The target is a dirigent protein from a flowering plant. Its site combines exposed strand edges with a neighbouring surface of strands and loops.

Target sequence: MAWWQKASAVRVVQANGTSNNNTSLTPFGTIWVVDDPLTEGPDPNSMVIGNSRGVYVSAGHDELMLVAYLDFGFTNGEFNGSSISVLSRNPVADIEREFAVVGGRGKFRMARGFANLKCIFFNVSTGDSIVEYTMVLRH

The starting 82-residue minibinder meets this site with a strand and three helices: SIEFLKIRVIYRPVVDDDDDNDDLYELAILALQHGHAPQALAALLAYAEEKEEKNDDDDDDDDGYTLSEIIAMLREALKALQ

All structures and outcomes here are computed predictions, with no binding measured. Each trial alters the baseline, the best design so far, and its replacements carry forward only where stated.

What comes of combining L5M, I7Q and E69M? On the binder's strand, Leu5 touches target Phe79, Phe108 and Met135, while Ile7 nestles among target Leu38, Phe72, Phe74, Tyr133 and Met135. Binder Glu69, in helix 3, has no lasting contact.

A far weaker binder is expected. Met5 adds contacts and Met69 finds no steady partner, but Gln7 retains only backbone pairing. A polar amide probably suits this hydrophobic patch poorly, though it is not tested alone.

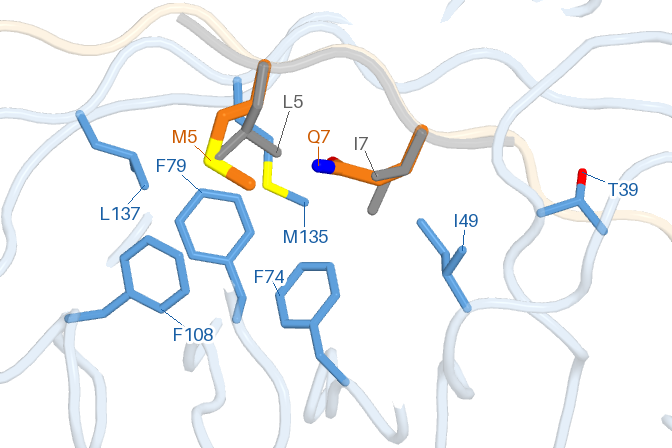
L5M and I7Q near target Phe74, Phe79 and Met135, with old side chains gray, new ones orange and target residues blue. Here and below, any dashes link polar atoms that lie close in one sampled model; the description keeps to bonds found in a majority of the models.

How does L30Y fare in helix 1, where leucine grazes target Ser8?

Predicted binding is about the same. Tyrosine rests against Ser8, but a hydrogen bond to target Arg97 disappears elsewhere, perhaps offsetting the gain.

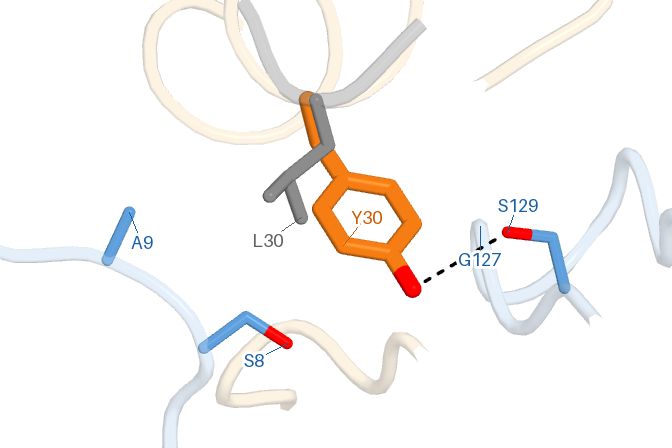
L30Y beside target Ser8 and Gly127.

What does L27I do in helix 1, where leucine only brushes the target loop from Val124 to Gly127?

This design is expected to be a stronger binder and becomes the baseline. Ile27 settles against target Phe122, Val124, Thr126 and Gly127, and binder Ala31 also reaches Phe122. Branching nearer the backbone may fit this surface more snugly.

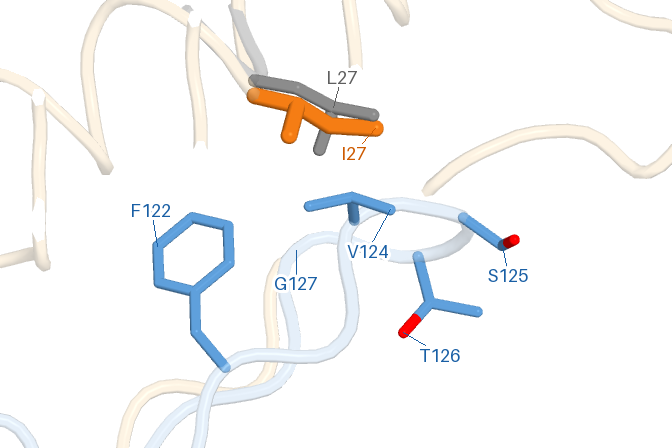
L27I with target Phe122, Val124 and Thr126.

Binder Val9, on the strand, touches target Asp36, Leu38, Ser52 and Tyr133. What follows from V9A?

Little change in binding is expected. Alanine gives up those contacts but keeps the backbone hydrogen bond to target Val131, which may suffice.

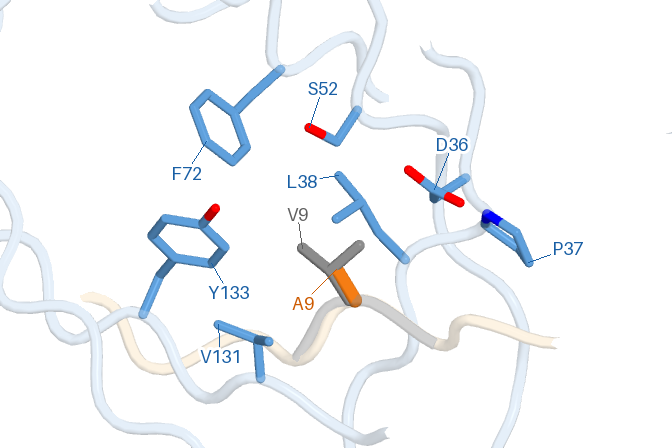
V9A among target Leu38, Ser52 and Tyr133.

What about I10R, L30S and L74I together? Binder Ile10 lies against target Thr39, Pro44 and Ile130, and Leu30 against target Phe122 and Gly127, while Leu74 in helix 3 skims target Leu25.

The variant is expected to match the baseline. Arg10 hydrogen-bonds to target Thr39 and the following loop, Ser30 bonds to Gly127's backbone, and Ile74 has no steady partner. Lost packing at binder Tyr11 may cancel the gains.

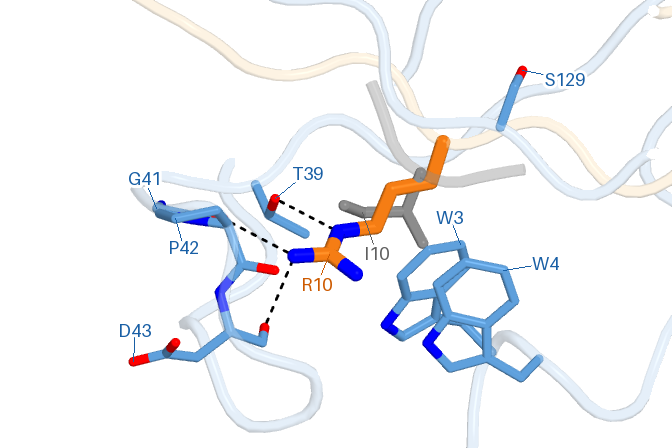
I10R near target Thr39, Gly41 and Asp43.

How do S1H, F4T and H36A play out? The binder's terminal Ser1 brushes the target's C-terminus, its strand residue Phe4 touches target Val136, and its loop residue His36 meets target Ile95.

The result is expected to be a weaker binder. His1 and Thr4 make only glancing contact, and Ala36 touches target Phe122 instead. Reduced packing on Val136 and Ile95 could contribute, but the effects cannot be separated.

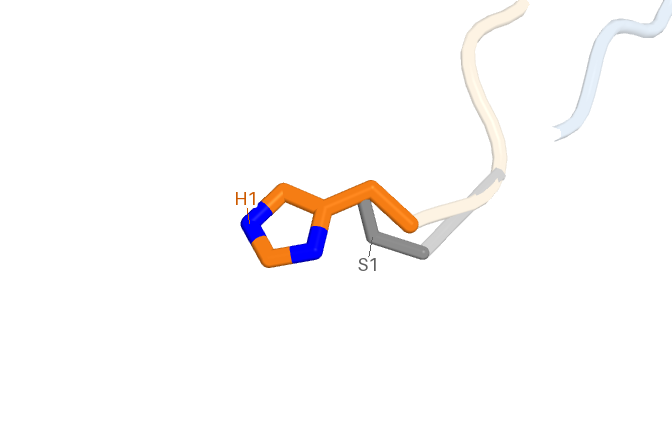
S1H, with no target residue close enough to draw.

What happens with E3Y, R8K and Y11F along the strand? Binder Glu3 pairs with target Leu137, Arg8 forms a salt bridge with target Glu132, and Tyr11 touches target Asp36, Ser129 and Val131.

Weaker binding is predicted. Both new rings add contacts, and Lys8 keeps the salt bridge but loses arginine's contact with target Ile130 and hydrogen bond to target Glu40. Arginine's broader, donor-rich tip may matter, although this trial does not isolate it.

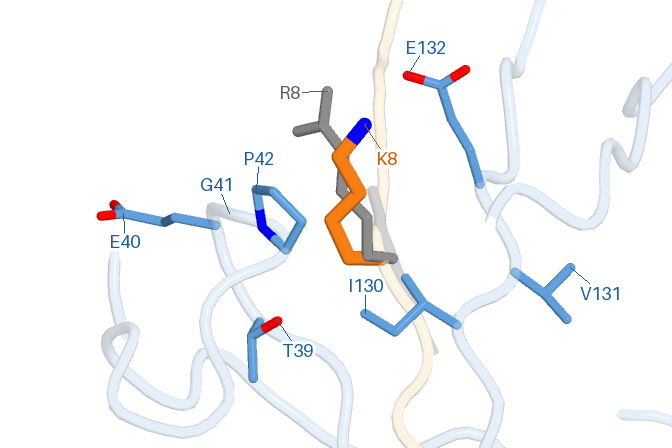
R8K with target Glu40, Ile130 and Glu132.

In helix 1, binder Ile29 leans on target Leu25 and Trp32. What is the effect of I29K?

It is expected to give a weaker binder. Lysine merely grazes target Thr26 and Trp32, suggesting that a flexible, charged chain covers this nonpolar patch poorly.

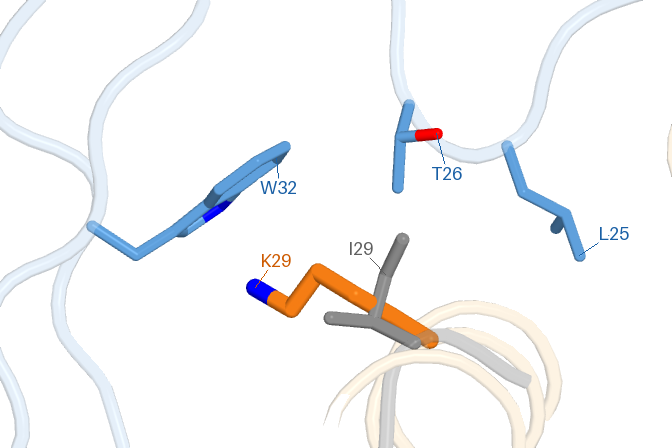
I29K beside target Leu25, Thr26 and Trp32.

What if Y11S replaces the binder ring lying on target Asp36, Ser129 and Val131?

Expected binding holds steady. Serine hydrogen-bonds to Asp36 and preserves backbone pairing with Ser129, so the ring appears dispensable.

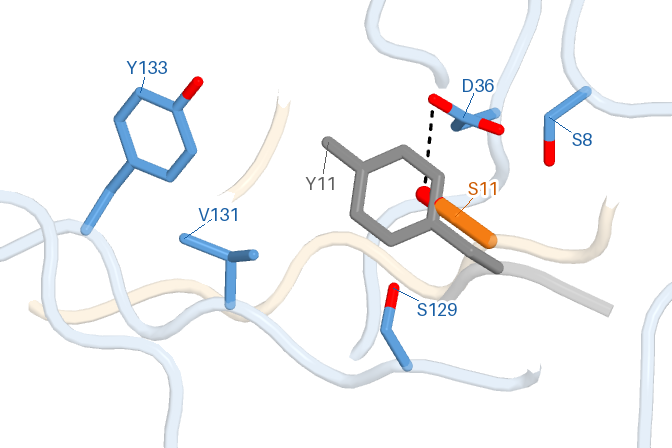
Y11S near target Asp36 and Ser129.

How does Y11T compare, replacing that same ring and its contacts?

Again, binding is predicted to stay level. Threonine also hydrogen-bonds to target Asp36 and pairs with target Ser129, so a small hydroxyl side chain plausibly compensates for lost packing.

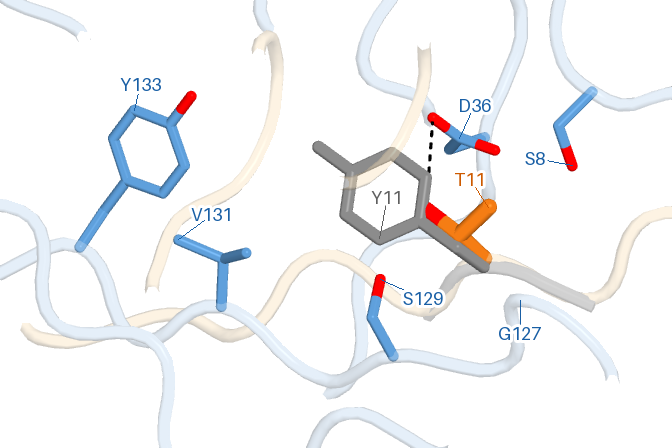
Y11T near target Asp36 and Val131.

Binder Leu32, in helix 1, sits among target Leu25, Leu64 and Val92, its backbone bonded to target Arg97. What does L32R bring?

The variant is expected to be a much weaker binder. Of those partners arginine keeps only Leu64, and binder Lys6 loses its salt bridge to target Glu132. The hydrophobic cluster probably accommodates a charge badly.

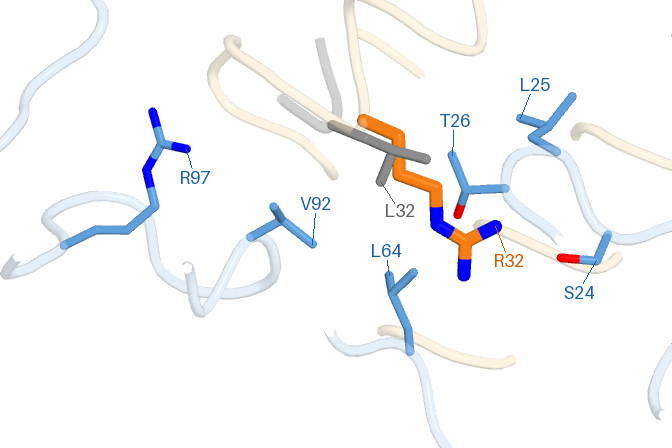
L32R among target Leu25, Leu64 and Val92.

What does R12K change in the loop after the strand, where arginine lightly contacts target Pro44 and Asp128?

Essentially nothing changes in predicted binding. Lysine only skims target Lys6 and Asp128, consistent with a loosely engaged position that keeps its charge.

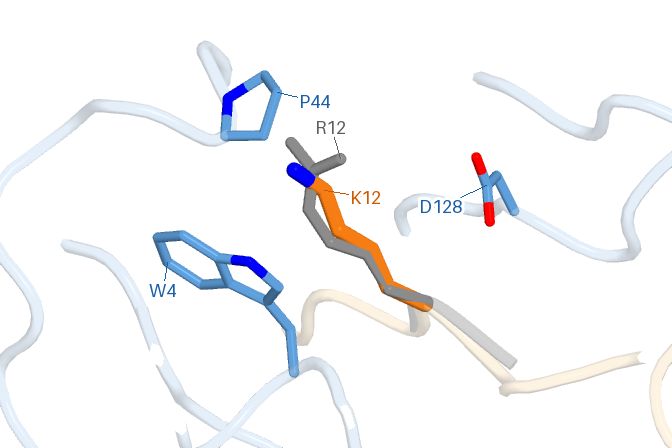
R12K with target Pro44 and Asp128.

Binder Glu26, in helix 1, just reaches target Ala9. How does E26Y turn out?

A comparable binder is expected. Tyrosine only brushes target Ala7 and Ala9, apparently finding little surface for its ring.

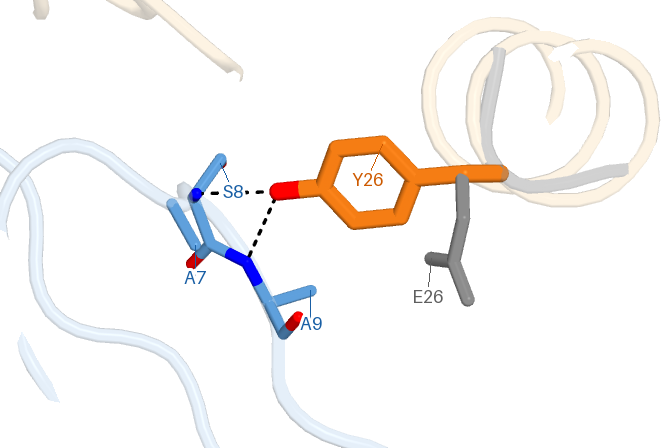
E26Y beside target Ala7 and Ala9.

What results from F4I on the strand, where phenylalanine covers target Val136?

Modelled binding stays much the same. Isoleucine also covers Val136, suggesting that this contact needs no aromatic ring.

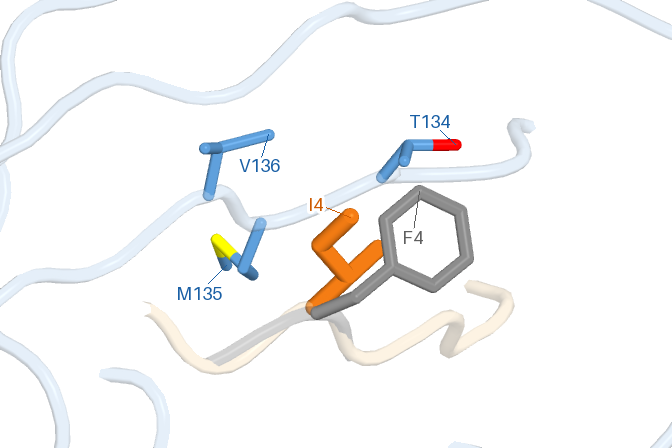
F4I near target Thr134 and Val136.

Where do Y11S, L30S and Q33I lead? Binder Tyr11 touches target Asp36, Ser129 and Val131; in helix 1, Leu30 meets target Phe122 and Gly127, and Gln33 meets target Tyr56.

A stronger binder is expected, and all three replacements enter the baseline. Ser11 keeps backbone pairing, Ser30 adds a hydrogen bond to Gly127's backbone, and Ile33 contacts target Trp32 as well as Tyr56. Nonpolar packing on those rings is a plausible cause, since each serine appears in an earlier neutral trial, but Q33I is not tested alone.

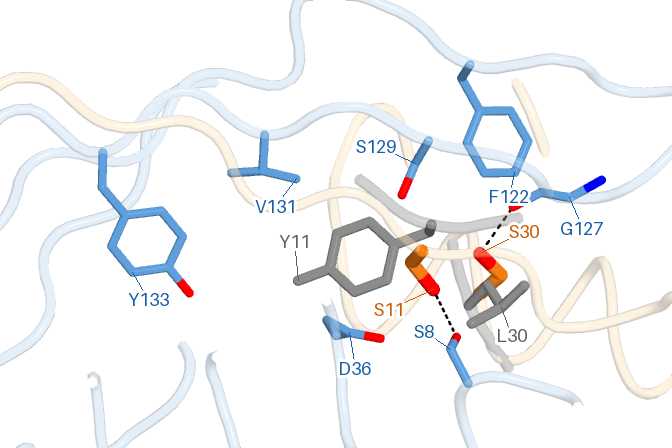
Y11S and L30S with target Asp36, Phe122 and Gly127.

What do V9L, H34F and E76Q do together? Binder Val9 touches target Asp36, Leu38, Ser52 and Tyr133, His34 in helix 1 touches target Val131, and Glu76 in helix 3 hydrogen-bonds to target Asn21 and Thr23.

No appreciable change in binding is predicted. Leu9 keeps most contacts and Phe34 stays on Val131, while Gln76 loses the hydrogen bonds, which may contribute little.

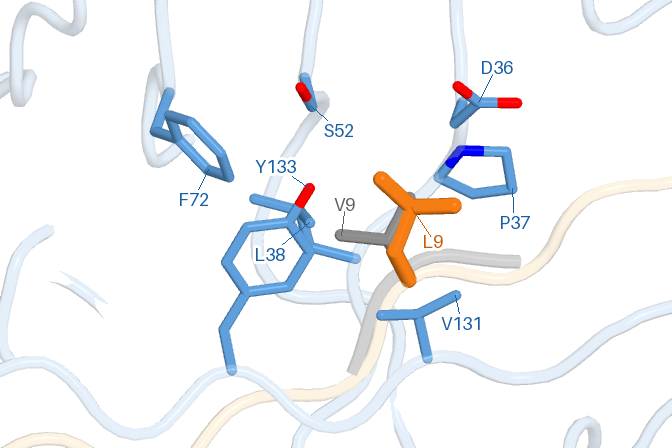
V9L among target Asp36, Leu38 and Tyr133.

Just beyond the strand, binder Pro13 rests on target Gly127. What follows from P13I?

This is expected to be a far weaker binder. Ile13 pairs with target Ser129 and touches target Val131, and the binder shifts, its Leu5 now pairing with target Leu137. Unlike proline, isoleucine has a backbone NH to donate, which may encourage the strand to slip out of register.

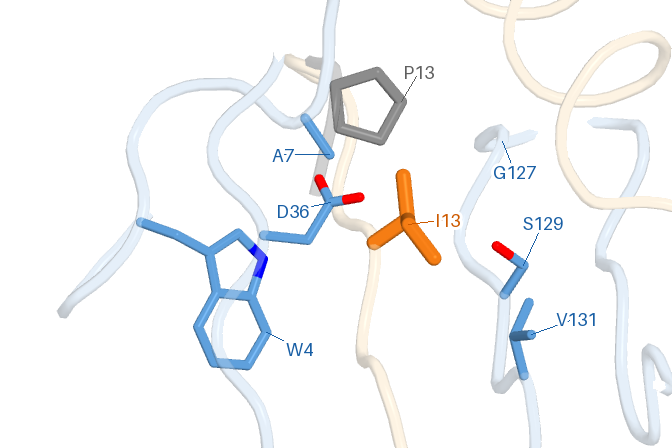
P13I near target Gly127, Ser129 and Val131, with the baseline binder overlaid on the variant's pose.

How do R8K, L32N and A43F fare? Binder Arg8 bridges to target Glu132, Leu32 contacts target Leu64, Leu66 and Val92, and Ala43 in helix 2 grazes target Val124.

Much weaker binding is expected. The variant cannot be placed reliably, so contacts cannot explain the result. Losing hydrophobic Leu32 may contribute, as with L32R, but no single replacement can be blamed.

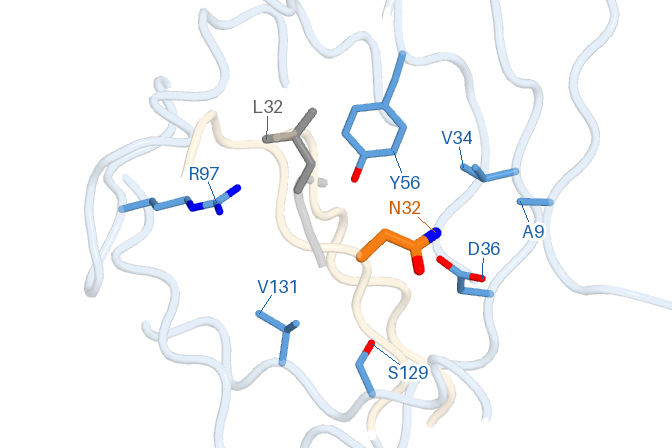
L32N overlaid on the baseline's pose, near target Tyr56 and Arg97.

The best design carries Y11S, L27I, L30S and Q33I. It has a confidently modelled interface and is expected to be a far stronger binder than the start.

Final sequence: SIEFLKIRVISRPVVDDDDDNDDLYEIAISALIHGHAPQALAALLAYAEEKEEKNDDDDDDDDGYTLSEIIAMLREALKALQ

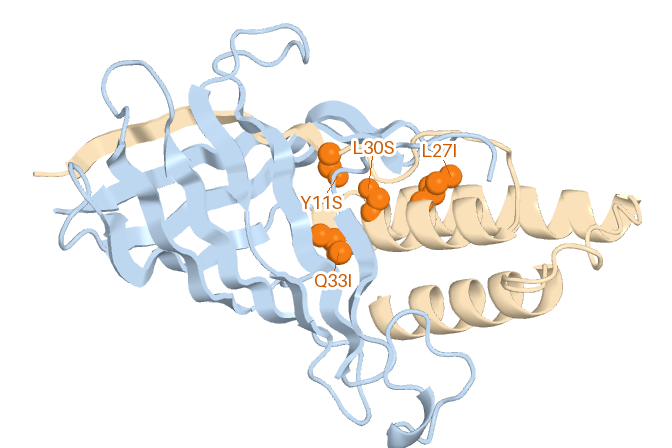
The whole final complex, with the target pale blue, the binder pale orange and changed side chains as orange spheres.

The predictions favor a binder strand paired in register with the target's strand edges, with hydrophobic side chains at positions 5 and 7, probably arginine at 8, and proline at 13 just beyond. Positions 9 and 11 tolerate smaller residues that keep the backbone pairing.

In helix 1, they favor isoleucine at 27 against target Phe122 and its loop, a nonpolar residue at 29 against target Leu25 and Trp32, and leucine at 32 against target Leu64 and Val92. Isoleucine at 33 is favored in combination with serines at 11 and 30. Extra aromatic bulk at 26 or 30 brings no predicted benefit. The changes to avoid are positive charge at 29 or 32, loss of proline at 13, and probably polar amides at 7 or 32.